Client: Which surface of the target, a gene transfer agent protein from Hyphomicrobiales, does this antibody Fv cover? I have the two starting sequences.

Target: MARDASIGPLSWADGKYTFRLGWGELALLQEATDCGPYFLLERLGGKHWRIGDISSTIRLALIGGGAEPAKALSLVEAYVESRPPMENVMLAYAIVSAGVQGAPDEPLKKPRARRRAKSSTVSQTESGASA
Starting binder, HC then LC: VH: EVQLVQSGAEVKKPGASVKVSCKASGYDFPLFYLYWVRQAPGQGLEWIGEILSVIKLRNFNEKFKSRATLTVDTSTSTAYLELSSLRSEDTAVYYCARYPLDDYWGQGTLVTVSS VL: DIQMTQSPSSLSASVGDRVTITCKASQNIYSSLAWFQQKPGKAPKGLIRSASSLDSGVPSRFSGSGSGTDFTLTISSLQPEDFATYYCQQRLLGSMTFGQGTKVEIK

Predicted complex (target, then binder):
Amino acid sequence: MARDASIGPLSWADGKYTFRLGWGELALLQEATDCGPYFLLERLGGKHWRIGDISSTIRLALIGGGAEPAKALSLVEAYVESRPPMENVMLAYAIVSAGVQGAPDEPLKKPRARRRAKSSTVSQTESGASA
Amino acid sequence: EVQLVQSGAEVKKPGASVKVSCKASGYDFPLFYLYWVRQAPGQGLEWIGEILSVIKLRNFNEKFKSRATLTVDTSTSTAYLELSSLRSEDTAVYYCARYPLDDYWGQGTLVTVSS
Amino acid sequence: DIQMTQSPSSLSASVGDRVTITCKASQNIYSSLAWFQQKPGKAPKGLIRSASSLDSGVPSRFSGSGSGTDFTLTISSLQPEDFATYYCQQRLLGSMTFGQGTKVEIK
């Protein structure tokens, strides 16, 4: 069953925010953490996380949830990187869990006819379960 | 500080339903998985399913999927397992537990199904 | 379904012995494995998560190792309070399976 990967709006930091890792954000997160998203979950859930695992997840998820990149960076600097890492580790875990178990939620849009259209072959499978 | 406190023992007849509660405290309830496990007398641990309430995500053991319902009341930080169409082999202690990070378990709820 | 097979199903050991329990997954579970201790009449208690990360308050004589399909719980110097049944658990997203348990008896 396909599901929206969004978390929120949640009360966090100084307001209410939506967190979302779509496919594009997951690719960037993979680059930023130098590991696949599933391995990132293992790091976040254990004692193996790096502080960048937390901050990159929250920053990219704020962007995926609609925040401007400069705003997302400012929020992470103020409310993640200036605070004990343990305060945000579970938010990061939940965000990645939602991202890897959520379906692609954007169908192919007609207004991009000037680009190659991409098939939006959504949604049969998603609960992250081949296992 | 983290606690999972479950409802009391139940005695049910075959064909009935049971609803077990698990009240959580001491942590940010919607951000953690809460899962349910049962243990029949003298047997091992058997997973029933899990819920991550912040995104309304539920995953089930296929064995229970048609009979198990997982719900939450986030205002009271309470999770519920309802198991329907009870049979004698459903007699077990039912546990709730939380992951990831440190693992915490409820004290267990004995459900006895007998005629 | 991912099957988890523990070995041995039971063992007896003396205080001070090194005890090793193994757990084998039927497919790659990366490091998504936890270990639990259960004493009679009690709920399970977490020992190890993510294959090797000790839960808070767990004595350092407990350790976990392995990744992929083969995992080990080690008790370096068995104590009288370690009499219990031990379970491994895989926790890949969307599924969860326990091993059948290993009963450890203290002589």
């Amino acid at each position: 069953m396909a599901r929206d990967a969004s978390i929120g709006p949640l009360s966090w930091a100084d307001g209410k925010y939506t967190f979302r890792l779509g496919w594009g954000e997951l690719a960037l997160l993979q680059e930023a953490t130098d590991c696949g998203p599933y391995f990132l979950l293992e790091r976040l859930g254990g004692k193996h996380w790096r502080i960048g695992d937390i901050s990159s997840t929250i920053r990219l998820a704020l962007i995926g949830g609609g925040a401007e990149p400069a705003k997302a960076l400012s929020l992470v600097e103020a409310y993640v990187e200036s605070r004990p890492p343990m305060e945000n580790v579970m938010l990061a875990y939940a965000i990645v869990s939602a991202g890897v178990q959520g379906a692609p939620d954007e169908p192919l849009k007609k207004p991009r006819a000037r680009r190659r259209a991409k098939s939006s072959t959504v949604s049969q499978t998603e609960s992250g379960a081949s296992a | 500080e983290v606690q999972l406190v479950q409802s009391g023992a139940e005695v049910k007849k075959p064909g009935a339903s049971v609803k077990v509660s698990c009240k959580a405290s001491g942590y940010d309830f919607p951000l953690f998985y809460l899962y349910w496990v049962r243990q029949a007398p003298g047997q091992g641990l058997e997973w029933i399913g899990e819920i991550l309430s912040v995104i309304k995500l539920r995953n089930f053991n296929e064995k229970f999927k048609s009979r198990a319902t997982l719900t939450v009341d986030t205002s009271t930080s309470t999770a519920y397992l309802e198991l329907s169409s009870l049979r004698s082999e459903d007699t077990a202690v039912y546990y709730c537990a939380r992951y990831p990070l440190d693992d915490y378990w409820g004290q267990g709820t004995l459900v006895t199904v007998s005629s | 379904d991912i099957q988890m097979t523990q070995s041995p199903s039971s063992l007896s050991a003396s205080v001070g012995d090194r005890v090793t329990i193994t757990c084998k997954a039927s497919q790659n579970i990366y490091s998504s494995l936890a270990w639990f201790q259960q004493k009679p009449g009690k709920a399970p208690k977490g020992l190890i998560r993510s294959a090797s990360s000790l839960d808070s308050g767990v004595p350092s004589r407990f350790s976990g190792s392995g990744s992929g399909t083969d995992f080990t719980l080690t008790i370096s110097s068995l104590q009288p309070e370690d009499f219990a049944t031990y379970y491994c658990q895989q926790r890949l997203l969307g599924s969860m399976t326990f091993g059948q348990g290993t009963k450890v008896e203290i002589k």

Consultant: It covers a largely helical face. Target Met90, Tyr93, Ala94, Ser97 and Gln101 form a mostly greasy strip under the HC, while Tyr38, Leu41 and Glu42 face the LC. Gly45 and Lys47 lie between them, and acidic Asp105 sits at the edge. Residues are counted sequentially along each chain. Everything here is computed, not measured: a structure model supplies the poses, and its confidence in the interface stands in for the effect of each substitution.

Client: The first mutant has phenylalanine in place of LC Tyr30, in CDR-L1, which only grazes target Glu42. Is that harmful or helpful?

Consultant: Neither, by prediction, so the starting design remains the incumbent. Phe30 has no lasting contact with the target. Losing the hydroxyl probably matters little where the tyrosine was hardly engaged.

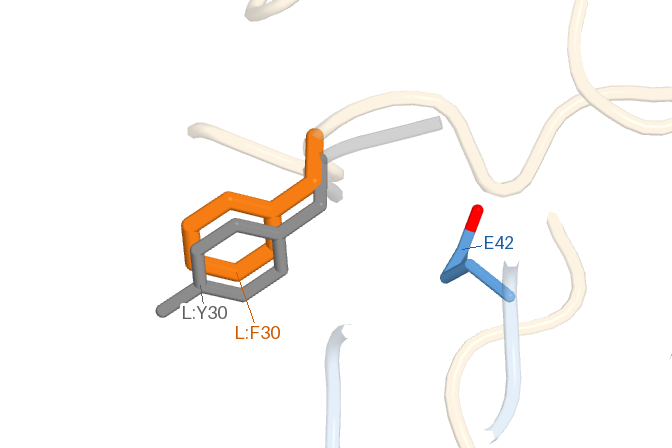
Phenylalanine in place of LC Tyr30, near target Glu42; old side chain gray, new one orange, target blue. In every panel, a dashed line is a polar contact in that particular model; the text counts only contacts that most of the models share.

Client: Next, phenylalanine in place of HC Tyr33 and leucine in place of HC Pro100. Tyr33, in CDR-H1, packs against target Tyr93 and Ser97 and hydrogen-bonds to Gln101. Pro100, in CDR-H3, packs against Gly45, Met90 and Tyr93. How is the favourability of binding affected?

Consultant: It is predicted to go down sharply, and the incumbent stands. The model doesn't settle on a pose, so there are no new contacts to read. Phe33 lacks the hydroxyl needed for tyrosine's hydrogen bond, which may contribute, but the two changes can't be separated.

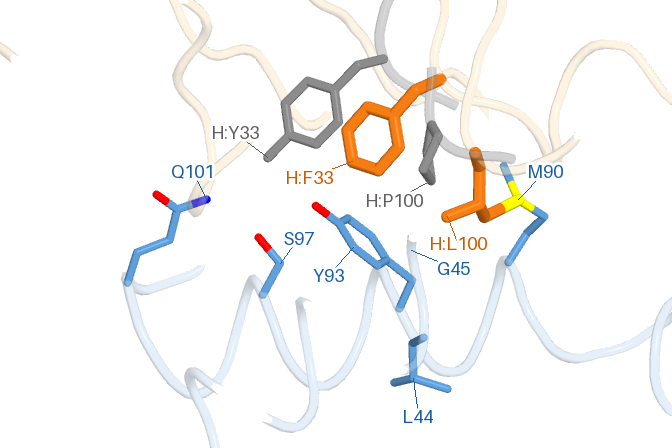
Phenylalanine in place of HC Tyr33 and leucine in place of HC Pro100, with target Leu44, Gly45, Met90, Tyr93, Ser97 and Gln101.

Client: Now glutamate in place of LC Gln27, a CDR-L1 residue with no steady target contact. Is it likely to be harmful?

Consultant: No, the prediction is neutral, and the incumbent is kept. Glu27 doesn't engage the target either. The pose shifts and HC Asn59 loses its hydrogen bond to target Gln101, yet the overall result hardly moves.

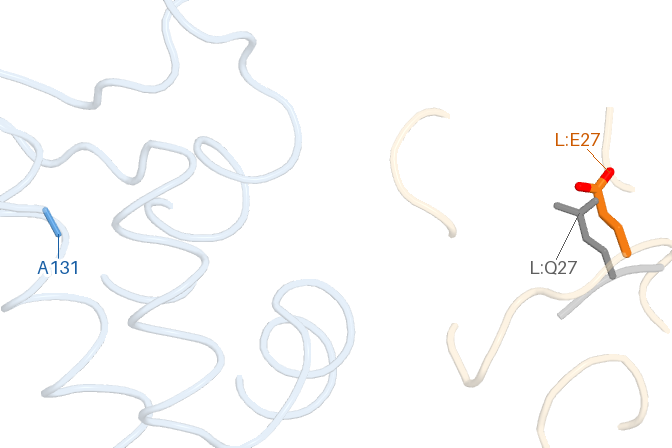
Glutamate in place of LC Gln27, with target Ala131.

Client: The fourth mutant pairs glutamate in place of HC Leu57, in CDR-H2, with tryptophan in place of LC Ser53, in CDR-L2. Leu57 packs against target Gln101, and Ser53 against Lys47. Is binding diminished?

Consultant: Yes, by a large predicted margin, so the incumbent is unchanged. No pose is trustworthy enough to give contacts. Glu57 may bring negative charge too near acidic Asp105, but the tryptophan could equally be at fault.

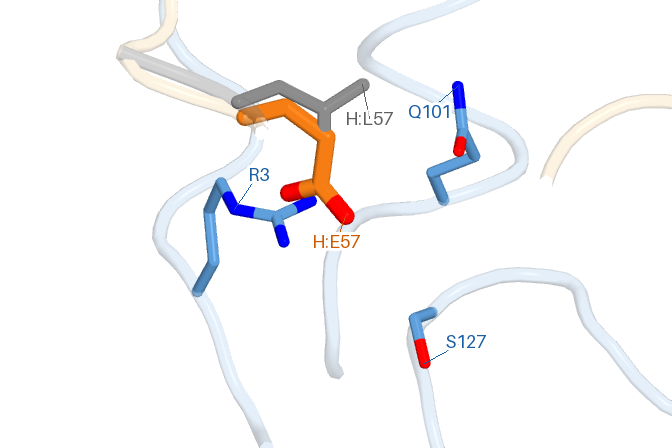
Glutamate in place of HC Leu57, laid onto the earlier pose, with target Arg3, Gln101 and Ser127.

Client: Then tyrosine in place of HC Phe32, which packs against target Met90, and lysine in place of HC Leu57, which packs against Gln101. Is this a worse binder than the incumbent?

Consultant: No, it is predicted to bind better, and it becomes the new incumbent. Tyr32 still packs against Met90 and Lys57 against Gln101, while HC Leu101 now also packs against Gly45. Lysine's positive charge may suit the area around Asp105, though the pair shares the credit.

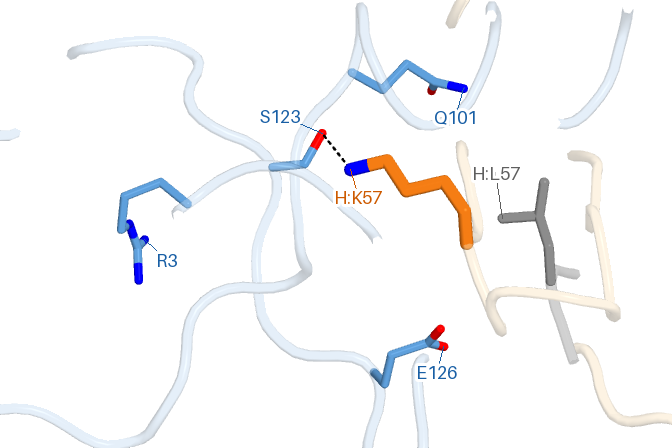
Lysine in place of HC Leu57, with target Arg3, Gln101, Ser123 and Glu126.

Client: On that design, isoleucine replaces HC Leu31, which packs against target Met90, and valine replaces LC Leu54, which has no steady contact. Harmful or helpful?

Consultant: Harmful, according to the model, so both are dropped. Ile31 still packs against Met90, and Val54 just reaches Lys47. The pose shifts, but these contacts don't explain the loss.

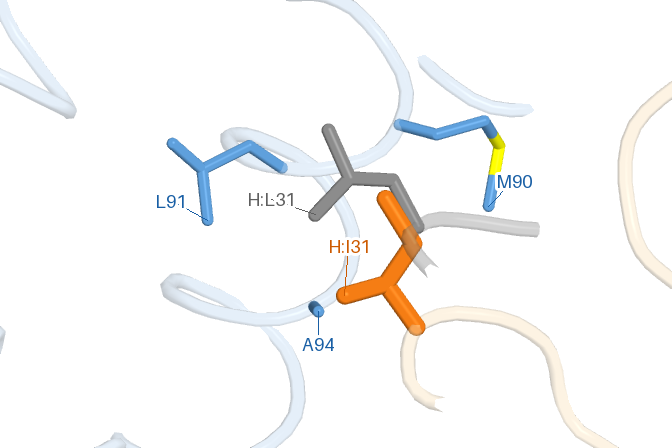
Isoleucine in place of HC Leu31, with target Met90, Leu91 and Ala94.

Client: Next, asparagine in place of HC Tyr33 and serine in place of HC Leu101. Tyr33 packs against target Tyr93 and hydrogen-bonds to Ser97 and Gln101. Leu101, in CDR-H3, packs against Gly45 and Met90 and shares a backbone hydrogen bond with Gly45. What happens to the favourability of binding?

Consultant: It is expected to fall steeply, and the incumbent holds. Again there is no reliable pose. Both replacements are smaller and more polar, so they probably cover this greasy patch less well; which one costs more is unknown.

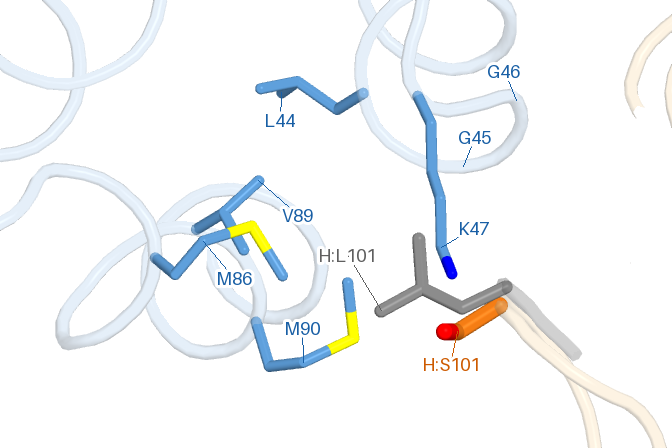
Serine in place of HC Leu101, with target Leu44, Gly45, Gly46, Lys47, Met86, Val89 and Met90.

Client: What about arginine in place of HC Leu31, which packs against target Met90, with tyrosine in place of HC Leu101, on Gly45 and Met90? Is that likely to be harmful?

Consultant: Yes, it is predicted to be harmful, and the incumbent stays. Arg31 keeps Met90. Tyr101 actually adds contacts, including hydrogen bonds to Trp49 and the backbone of Leu44, while HC Val54 loses Ile7. More contacts don't mean a better prediction here, and the cause isn't clear.

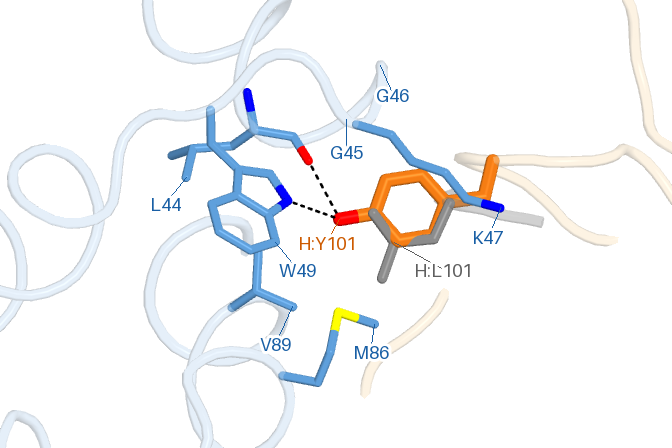
Tyrosine in place of HC Leu101, with target Leu44, Gly45, Gly46, Lys47, Trp49, Met86 and Val89.

Client: The ninth mutant has serine in place of HC Tyr99, which grazes target Tyr93, and threonine in place of HC Leu101, with its Gly45 and Met90 contacts. Is binding diminished?

Consultant: Yes, the model has it diminished, and neither change is kept. Ser99 reaches nothing steadily. Thr101 keeps Gly45 but loses Met90 and the backbone hydrogen bond, plausibly because it is smaller and more polar. The two effects remain entangled.

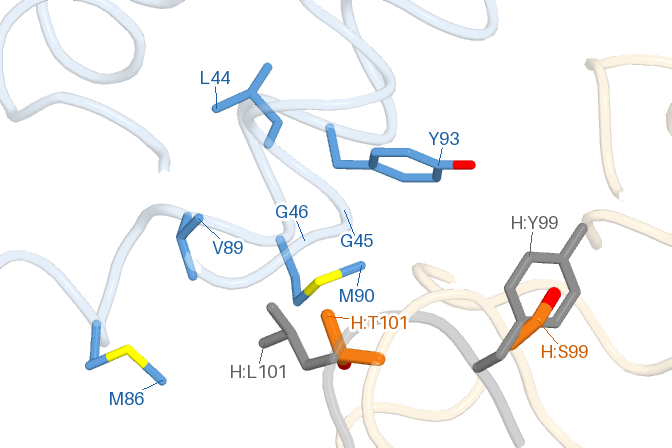
Serine in place of HC Tyr99 and threonine in place of HC Leu101, with target Leu44, Gly45, Gly46, Met86, Val89, Met90 and Tyr93.

Client: On the light chain, isoleucine replaces LC Leu54, which has no steady contact, and glycine replaces LC Leu93. Leu93, in CDR-L3, packs against target Tyr38, Leu41, Val100 and Gln101, and its backbone hydrogen-bonds to Tyr38. Does this mutant bind worse than the incumbent?

Consultant: Yes, far worse by prediction, so the incumbent continues. Gly93 retains only the backbone hydrogen bond. With no side chain, it can't fill leucine's place. Ile54 touches nothing steadily, which makes glycine the likelier cause, though not a proven one.

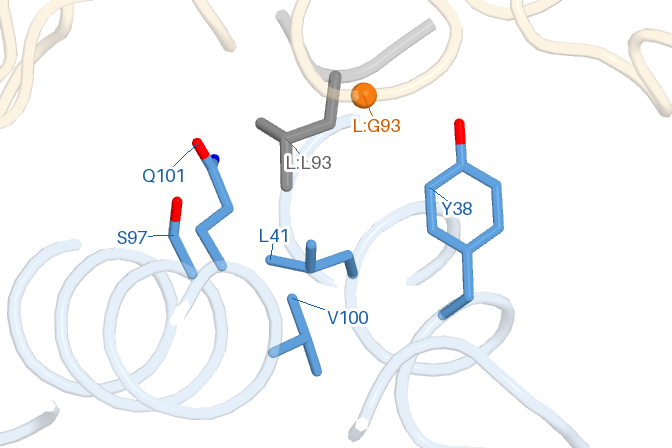
Glycine in place of LC Leu93, with target Tyr38, Leu41, Ser97, Val100 and Gln101.

Client: Now glutamine in place of LC Ser56, which skims target Lys47, and asparagine in place of the same LC Leu93. Harmful or helpful?

Consultant: Harmful, the model suggests, and the incumbent is retained. Asn93 hydrogen-bonds to Tyr38 but packs against that residue alone, and Gln56 has no steady contact. LC Ser50 gains a hydrogen bond to Glu42, without rescuing the result. Polar asparagine probably replaces leucine's greasy contacts poorly, but the changes came together.

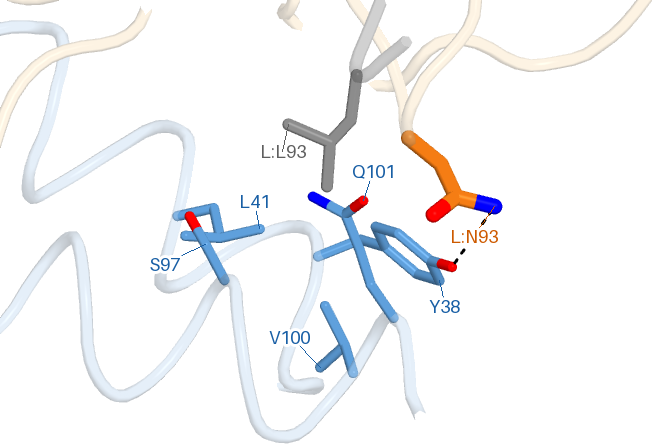
Asparagine in place of LC Leu93, with target Tyr38, Leu41, Ser97, Val100 and Gln101.

Client: Next is a single substitution, methionine in place of HC Leu52, a CDR-H2 residue that lightly touches target Ser97. How does the favourability of binding change?

Consultant: It is predicted to go up, and this mutant becomes the incumbent. Met52 packs against Tyr93 and Ala94. HC Ile55 gains Ala94, and HC Val54 exchanges Ile7 for Leu10. Methionine's longer greasy side chain likely suits this strip.

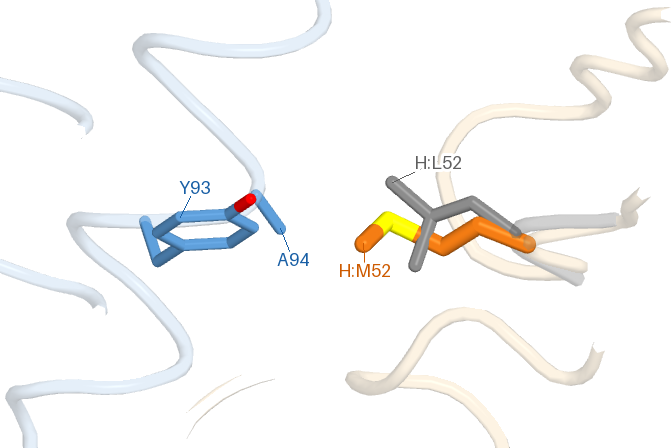
Methionine in place of HC Leu52, the old binder laid onto the new pose, with target Tyr93 and Ala94.

Client: On this design, aspartate replaces HC Tyr32, on target Met90, and tyrosine again replaces HC Leu101, on Gly45, Lys47 and Met90. Is that likely to be harmful?

Consultant: Yes, and severely, by prediction; the incumbent survives. Asp32 scarcely meets Met90, a poor partner for a charged group. Tyr101 gains Trp49, Val89 and the Leu44 backbone but loses its backbone bond with Gly45. HC Arg58 gains Asp105, while HC Ile55 loses Ala94. The blame can't be divided.

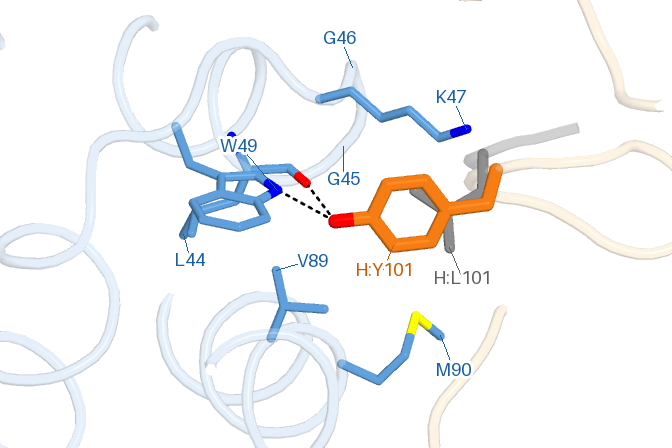
Tyrosine in place of HC Leu101, with target Leu44, Gly45, Gly46, Lys47, Trp49, Val89 and Met90.

Client: Then glycine alone in place of HC Tyr99, which makes slight contact with target Tyr93. Is binding diminished?

Consultant: Yes, it is predicted to be diminished, so the incumbent is unaltered. Gly99 leaves Tyr93, and HC Tyr33 loses its hydrogen bond to Gln101. Removing the bulky aromatic side chain may disturb its neighbours.

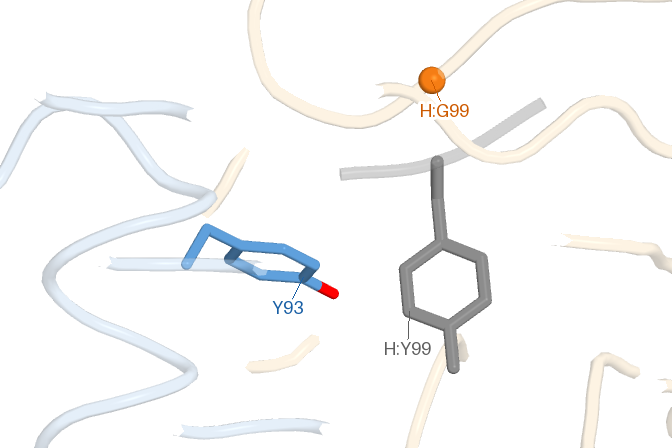
Glycine in place of HC Tyr99, with target Tyr93.

Client: Last, serine alone in place of LC Leu93, which still packs against target Tyr38, Leu41, Val100 and Gln101. Is it a worse binder than the incumbent?

Consultant: Yes, it is modelled as binding worse, and the incumbent remains. Ser93 packs only against Tyr38, without the backbone hydrogen bond, and HC Ile55 loses Ala94. Serine is probably too small and polar to replace leucine.

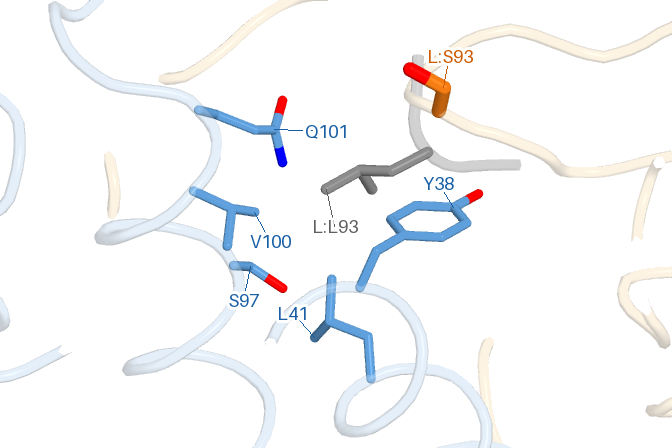
Serine in place of LC Leu93, with target Tyr38, Leu41, Ser97, Val100 and Gln101.

Client: So which design finishes best?

Consultant: The one carrying HC Tyr32, Lys57 and Met52, predicted to be far better than the start.

Final binder, HC then LC: VH: EVQLVQSGAEVKKPGASVKVSCKASGYDFPLYYLYWVRQAPGQGLEWIGEIMSVIKKRNFNEKFKSRATLTVDTSTSTAYLELSSLRSEDTAVYYCARYPLDDYWGQGTLVTVSS VL: DIQMTQSPSSLSASVGDRVTITCKASQNIYSSLAWFQQKPGKAPKGLIRSASSLDSGVPSRFSGSGSGTDFTLTISSLQPEDFATYYCQQRLLGSMTFGQGTKVEIK

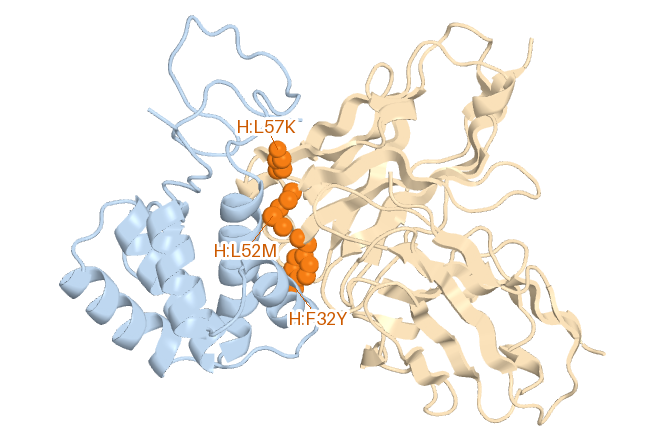
The whole final complex, target pale blue and binder pale orange, with the changed side chains as orange spheres.

Client: What does this target want from a binder?

Consultant: The predictions favor greasy side chains over the helical strip. HC Met52 belongs against Tyr93 and Ala94, and LC Leu93 against Tyr38, Leu41, Val100 and Gln101; glycine, asparagine and serine all fare worse there, serine even on its own. HC Leu101 looks worth keeping, since serine, threonine and tyrosine all lose, though always alongside another change. The same doubt covers HC Leu31 and Pro100.

Aromatic residues matter too. HC Tyr33 combines packing with hydrogen bonds to Ser97 and Gln101, and both mutants that alter it do much worse, each with a second change. HC Tyr99 deserves keeping despite its slight contact, as glycine alone shows. At HC position 32, an aromatic residue on Met90 seems preferable to aspartate.

Near Asp105, positive charge looks suitable: in the final model HC Lys57 forms a salt bridge with it. Glutamate there is best avoided, although both results at that position come from paired changes. LC positions 27 and 30 appear tolerant of the substitutions tried. Above all, don't judge a substitution by its contact count, as tyrosine at HC position 101 illustrates.